Designing a minibinder against a DinB-like protein

The starting design was a 91-residue minibinder, modelled with two helices against the C-terminal helix of its target and a long tail reaching across the neighbouring surface. The target was a DinB-like domain-containing protein from Oscillospiraceae.

Target sequence: MNKIAIELGKIIEIYKNDFSGLDEQITSLRISQDKWTLKEIVGHLIDSASNNHQRFIRFQLSEVLEFPDYKNSEWLRVQKHQNMKFSELLLLFYYYNKLIINILLNLDEKCLENRWNINWDEDSQYITFESLLNHYVNHMKSHLTHFRERLSELEYLHVDT

Starting design: GKPKMTQEEVVAMIREDPKAAADALLEDAGDDPEAAIEFLLPIFKKLALPDPELAKRTRAASRHVQRKNGWIGEDEYSDDSDSDAGFSRGI

This is the structural model for those sequences.
């Protein structure tokens, strides 16, 4: 479990160190209606942190987790992350994940085989706590790439001054 | 580890077949997806506006690396999509 916590720590440091200095204006820009802004990418990672904080705790309180799934577009529509400062979103993401890292460093490894009855794939009736932990880290890596690609696109549109 | 291929070689492969380019780059990187993605990001950055078709293929190569390594689901993106609608499930 220390390896997952160390990896998560490295990723959140990258976000904080590399993106804290971004101009607030660029973080609000929307290329098209079907593309997330930089604020929305980080806002989604906050939504992922809040849901997984509860999943990770509840996985340690029962051999079988019952917990609802959530949909990104619905949460983005309700949360309206565009109305917050990017600096605030980034710090919340960072410190929420510091809390999650503490949970990972202190978890009981016997719980890693506990099951969540969720049909993410029609071929599977459940996922394990261990599988969810790996998904959480991998998901964050995917969105770091997503963020860097979006920033590159926005820099073409924004830097032409 | 660190890929030995050049950017020019990888771009040429992406023009023909992004998935094959991604597979070759992964092999050259010692099957390290982070190293492969770090190689592709500067290519994407150079191409994002000046050559949007090749940028799209570069993103498809990146998504293939990510999908192959479990960072995104097999059904979360089509290779032809620029839409963020593919991030539908709340991980």
């Amino acid at each position: 479990m220390n390896k997952i916590a160390i990896e998560l720590g490295k990723i959140i440091e990258i976000y904080k160190n590399d993106f804290s200095g971004l101009d607030e204006q660029i973080t609000s820009l929307r290329i098209s209606q079907d593309k997330w802004t930089l604020k929305e990418i980080v806002g989604h990672l906050i939504d992922s942190a809040s849901n997984n904080h509860q999943r990770f705790i509840r996985f340690q309180l029962s051999e079988v987790l019952e917990f609802p799934d959530y949909k990104n577009s619905e949460w983005l529509r309700v949360q309206k992350h565009q109305n917050m400062k990017f600096s605030e979103l980034l710090l919340l993401f960072y410190y929420y994940n510091k809390l999650i890292i503490n949970i990972l460093l202190n978890l009981d490894e016997k719980c890693l085989e506990n099951r969540w009855n969720i049909n993410w794939d029609e071929d599977s009736q459940y996922i394990t706590f261990e599988s969810l932990l790996n998904h959480y880290v991998n998901h964050m890596k995917s969105h770091l790439t997503h963020f860097r690609e979006r920033l590159s696109e926005l820099e073409y549109l924004h830097v032409d001054t | 580890g660190k890929p030995k291929m050049t950017q020019e070689e990888v771009v040429a492969m992406i023009r023909e077949d992004p998935k094959a380019a991604a597979d070759a780059l992964l092999e050259d990187a010692g099957d390290d997806p982070e190293a492969a993605i770090e190689f592709l990001l500067p290519i994407f950055k150079k191409l994002a506006l000046p050559d949007p078709e090749l940028a799209k293929r570069t993103r498809a190569a990146s998504r293939h690396v990510q999908r192959k390594n479990g960072w995104i689901g097999e059904d979360e993106y089509s290779d032809d999509s620029d839409s963020d609608a593919g991030f539908s499930r709340g991980i």

The binder's third helix laid I37, L41, F44 and L49 along the target from T145 to Y156, and R59 of its fourth helix paired with target E153. In the tail, binder W71 lay against target N138, K141 and S142, binder D84 and F87 gathered around target W36 and H146, and binder I91 nestled against target W120, H135 and H139.

All structures and binding changes described here were computed, and none was observed in an experiment. Each round was compared with the reference, the best design up to that point.

Round 1 put I37T+R59F+G70M on the binder, and predicted binding fell sharply. T37 still touched target T145, and M70 reached target S142. F59 stayed against target E149 but could not keep the arginine's salt bridge to E153. Losing a positive charge beside these glutamates may have hurt, although the substitutions were not tested separately.

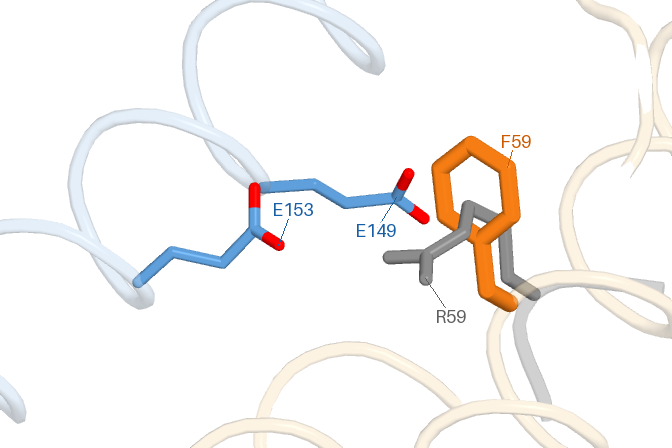
R59F near target E149 and E153, with the old side chain in gray, the new one in orange and target residues in blue. Each close-up shows one of several predicted models, with close polar atoms joined by dashes; the description keeps to bonds found in a majority of the models.

In round 2, F44K+P50F+R59D made the binder much weaker in the model. K44 formed a salt bridge with target E153 but gave up the ring's contact with E149 and S152, while F50 lost the proline's hold on target Y156. D59 placed a negative charge near both target glutamates, where it was probably repelled.

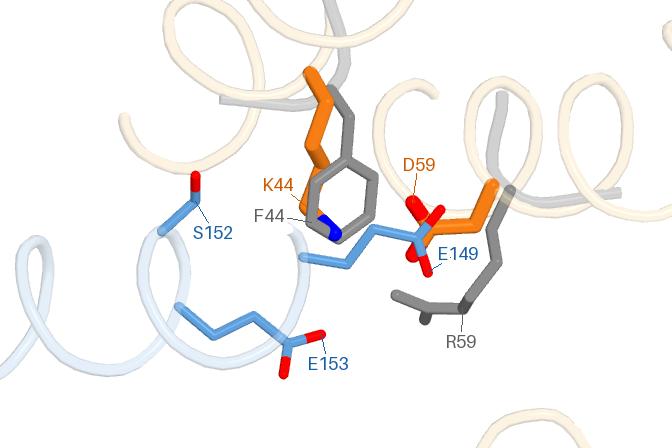
F44K and R59D with target E149, S152 and E153.

The round 3 variant, K46E+S83D+F87A, was predicted to bind about as tightly as the reference. E46 lost a backbone hydrogen bond to target Y156, and D83 stayed beside target D34. A87 gave up the ring's contacts with target W36, H143 and H146. Binder Y77 came to rest against H143, which may have partly compensated.

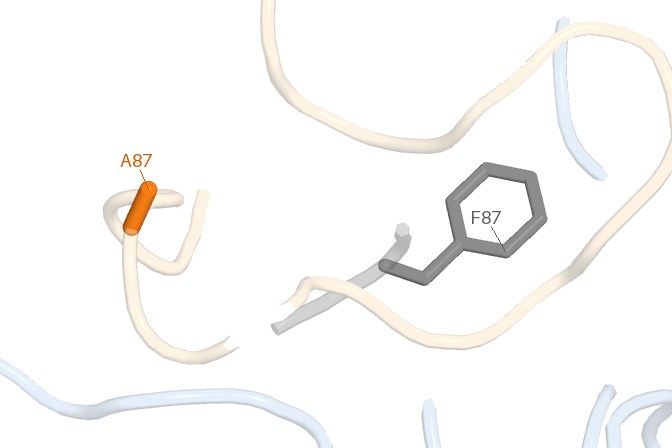
F87A, with the old binder laid onto the new pose and no target residue close enough to draw.

The predicted outcome of K46F+F87I+I91Q in round 4 was a large loss. The model could not place this variant reliably, so its contacts were unknown. Putting polar glutamine where isoleucine had met the rings of target W120, H135 and H139 was one possible cause.

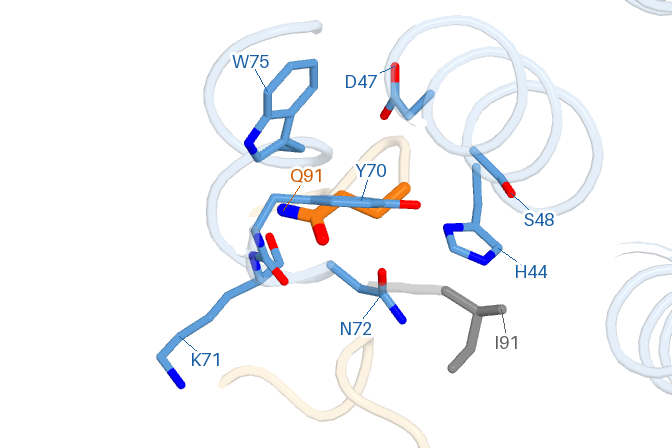
I91Q laid onto the earlier design's pose, with target H44, D47, S48, Y70, K71, N72 and W75.

For round 5, L49W+W71Q+I91H, the computed verdict was a large loss too, again without a trustworthy pose. The substitutions added bulk where leucine had met target Y156, removed the broad ring beside target N138, K141 and S142, and made the binder's last residue more polar. Any of them could have been responsible.

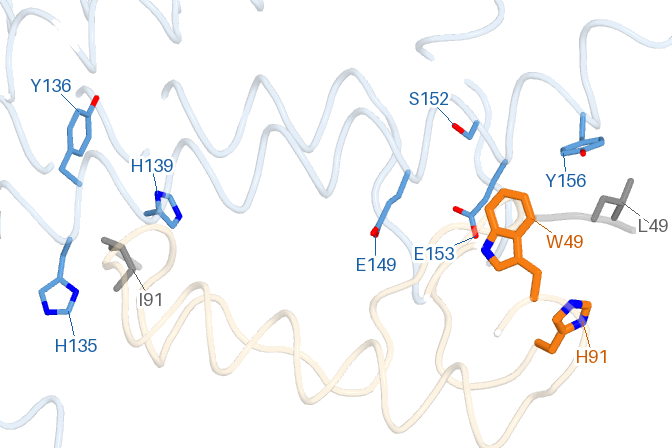
I91H and L49W laid onto the earlier design's pose, with target H135, Y136, H139, E149, S152, E153 and Y156.

In silico, round 6's I37V+L41A+A48F lowered affinity greatly. V37 kept its contact with target T145, but A41 no longer reached target R148. F48 touched target E153 and lost Y156. The third helix may have fitted poorly with one side chain shortened and another much enlarged.

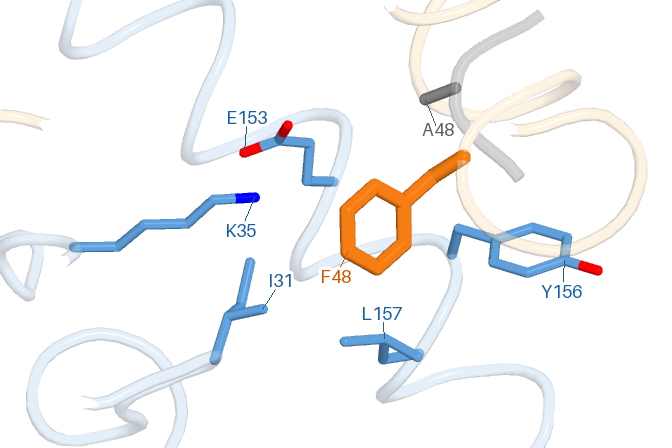
A48F with target I31, K35, E153, Y156 and L157.

Round 7 put F44Y on the binder, and predicted binding rose. The tyrosine kept a ring against target E149 and E153, no longer touched S152, and added a hydrogen bond to E153. A hydroxyl able to donate to a carboxylate was the likely advantage. Binder L49 and S62 also gained contacts along this helix, but the same ones had appeared in round 1, so they were evidently not enough alone. F44Y was carried forward as the new reference.

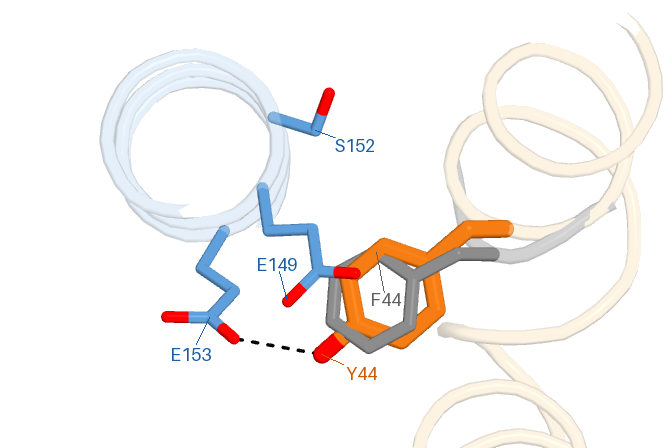
F44Y with target E149, S152 and E153.

In round 8, Y44R+A85V+F87Y left the binder weaker by prediction. R44 stayed against target E149 and traded the hydrogen bond to E153 for a salt bridge. V85 settled against target D34, while Y87 made no lasting contact with the target. The loss could have come from the missing ring at position 44, the looser tail, or both.

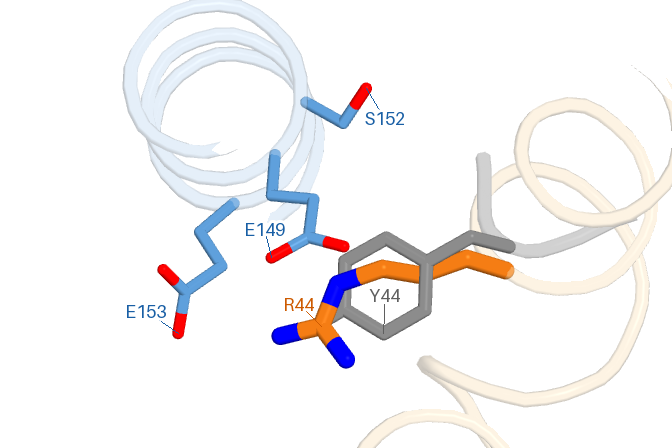
Y44R with target E149, S152 and E153.

Round 9's A20K+P50K+F87S variant was expected to bind far less tightly than the reference. Position 20 stayed out of the interface, and K50 only grazed target Y156. S87 hydrogen-bonded to target N72 but lost W36, H143 and H146. Since alanine had been tolerated at position 87 in round 3, the small side chain was not clearly to blame.

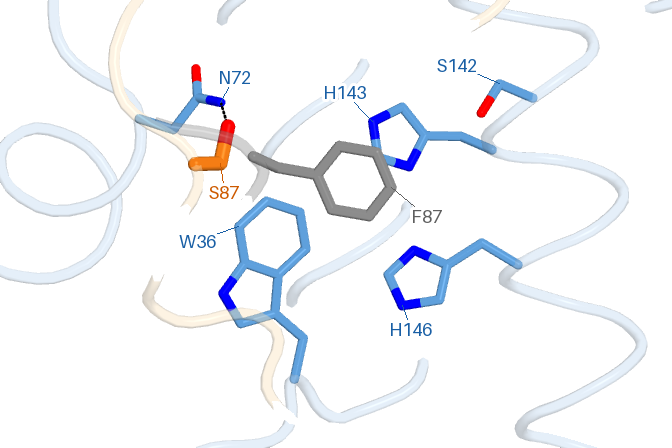
F87S with target W36, N72, S142, H143 and H146.

The modelled outcome of I91V in round 10 was essentially no change. Valine kept the backbone hydrogen bonds to target S48 and Y70 and still lay against W120, H135 and H139. A slightly smaller branched hydrophobe seemed to serve equally well, and the reference kept its isoleucine.

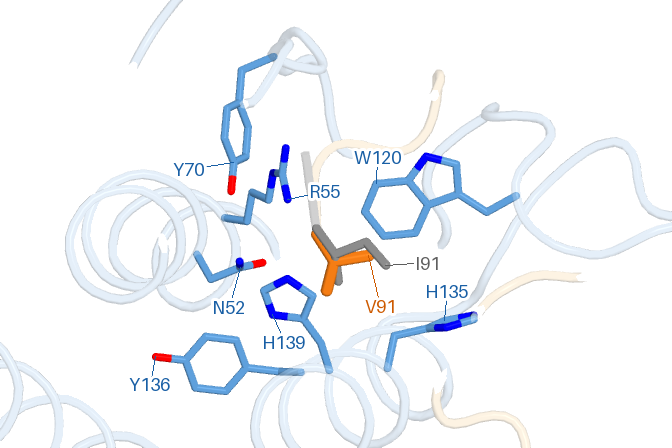
I91V with target N52, R55, Y70, W120, H135, Y136 and H139.

The prediction for G70D+W71R+A85E in round 11 was a large loss, with no dependable placement on the target. In the reference, binder G70 had made a backbone hydrogen bond to target N138. Replacing that flexible glycine, or exchanging the tryptophan for a positive charge near target K141, could have unsettled the loop.

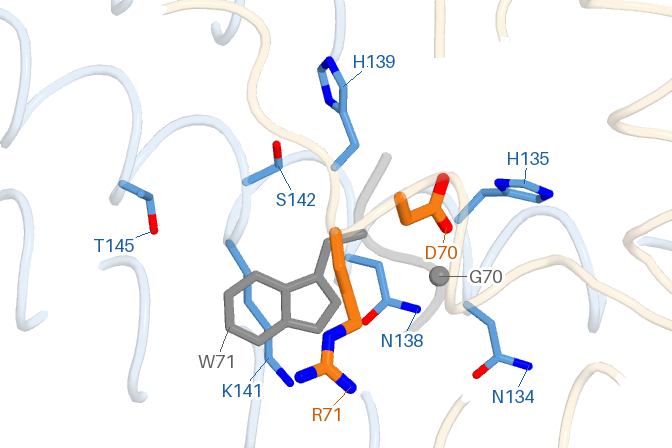
W71R and G70D with target N134, H135, N138, H139, K141, S142 and T145.

In round 12, Y44K+F87L+G90Q lowered computed affinity steeply. K44 formed a salt bridge with target E153, and L87 kept target W36 but lost H143 and H146. Q90 gave up the backbone pairing with target Y70 and bonded to R55 and W120, while binder R89 lost its own hydrogen bond to W120. As in rounds 2 and 8, a salt bridge from position 44 did not rescue the variant.

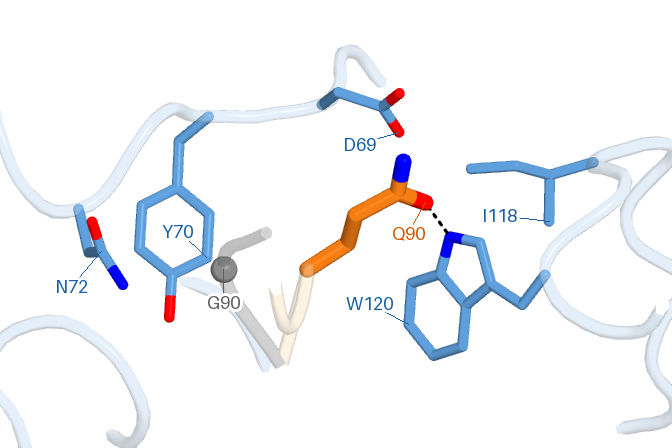
G90Q with target D69, Y70, N72, I118 and W120.

Round 13 put G90S on the binder, and predicted binding stayed about level. Serine hydrogen-bonded to the backbone of target Y70, leaned against that residue and added a backbone bond to R55. Elsewhere, binder D82 lost its salt bridge to target K35. A small polar residue apparently fitted without net benefit, and it was not kept.

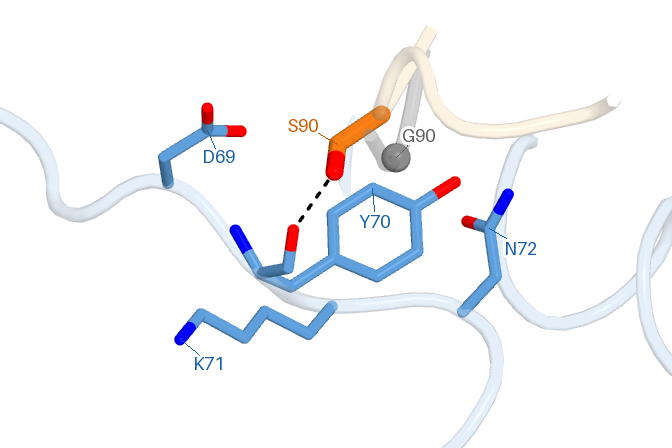
G90S with target D69, Y70, K71 and N72.

In round 14, Y77D made the binder neither stronger nor weaker in the model. The tyrosine's hydrogen bond to target H146 disappeared, while binder R63 gained a salt bridge with target E149. Either the bond mattered little or the new pairing offset it. The reference kept Y77.

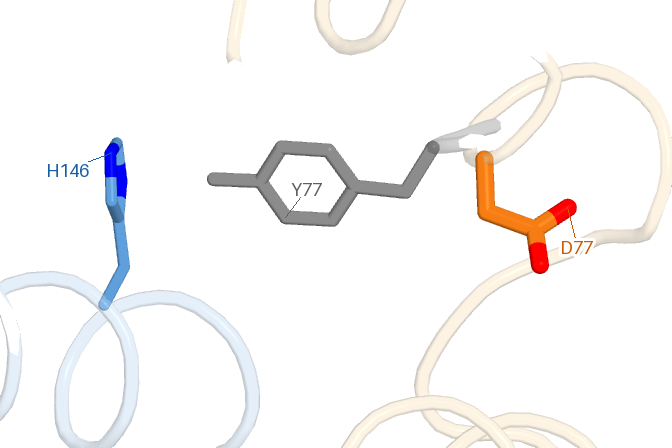
Y77D with target H146.

Taken alone in round 15, P50K was predicted to bind less tightly than the reference. Proline had rested against target Y156, whereas lysine scarcely reached it. Binder L49 lost target S152 and E153, and binder S62 lost E149, though a few other contacts returned. The compact, rigid proline probably helped seat the end of the third helix, so this substitution may also explain part of round 9.

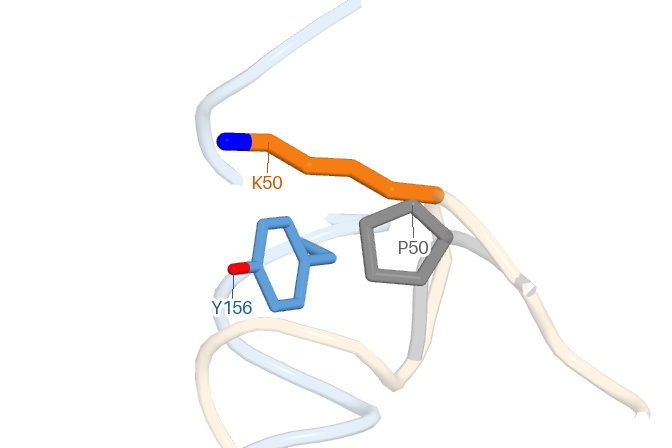
P50K with target Y156.

The computed outcome of Y44E+D84M+S88K in round 16 was a large loss. E44 brought a negative charge close to target E149, and K88 lost the backbone pairing with target N72. The aspartate at position 84 had hydrogen-bonded to target D34, W36 and H146 and formed a salt bridge with R150, but methionine kept only a nonpolar contact with W36. Both the repulsion and the dismantled polar network were plausible causes.

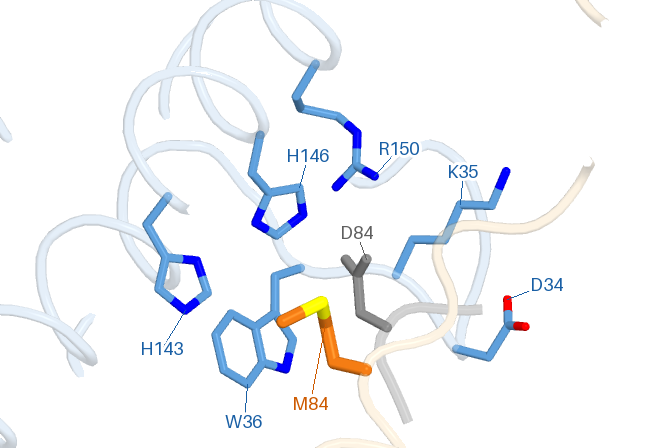
D84M with target D34, K35, W36, H143, H146 and R150.

For E53K+S81D+F87Y in round 17, the prediction was a gain. Neither K53 nor D81 made lasting contact with the target. Unlike in round 8, Y87 preserved the phenylalanine's contacts with target W36, H143, H146 and N72. Nearby, binder D82 gained a backbone hydrogen bond to target K35, and binder D84 closed against H146. The tail may have been better seated, but the contacts did not reveal which substitution mattered. All three were carried forward.

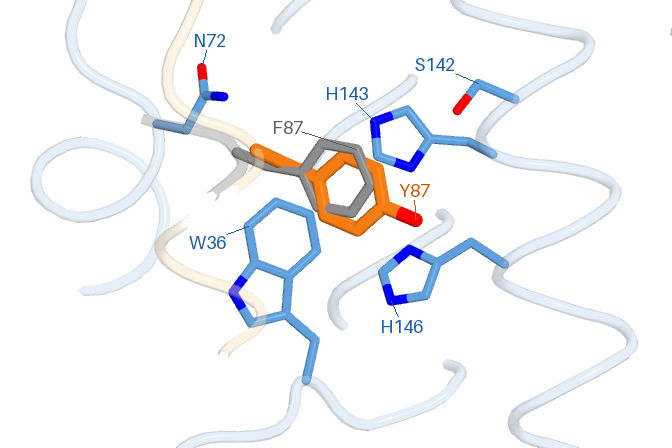
F87Y with target W36, N72, S142, H143 and H146.

The best design overall was therefore F44Y+E53K+S81D+F87Y, with a confidently modelled interface and better predicted binding than the start.

Final design: GKPKMTQEEVVAMIREDPKAAADALLEDAGDDPEAAIEFLLPIYKKLALPDPKLAKRTRAASRHVQRKNGWIGEDEYSDDDDSDAGYSRGI

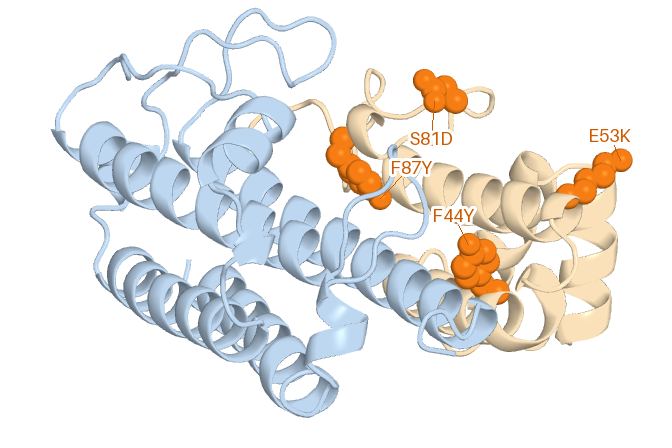
The whole final complex, with the target in pale blue, the binder in pale orange and the side chains that differ from the start as orange spheres.

Along this target's C-terminal helix, the predictions favor a hydrogen-bonding aromatic ring at binder position 44, facing target E149 and E153, and a proline at binder position 50 against target Y156. Single substitutions supported both choices. With weaker evidence from combined substitutions, they also favor keeping binder L41 against target R148, binder L49 against target Y156 and binder W71 beside target K141 and S142.

In the tail, the predictions favor an aspartate at binder position 84 for target H146 and R150, and a branched hydrophobe, isoleucine or valine, at position 91 for target W120, H135 and H139. An aromatic ring at binder position 87 could cover target W36, H143 and H146, although it was not always required. Binder position 90 accepted glycine or serine, and Y77 was dispensable.

The models argue against lysine at binder position 50. Less certainly, they disfavor charged replacements for the ring at 44, negative charge at 59 near the target's glutamates, and polar residues at 71 or 91.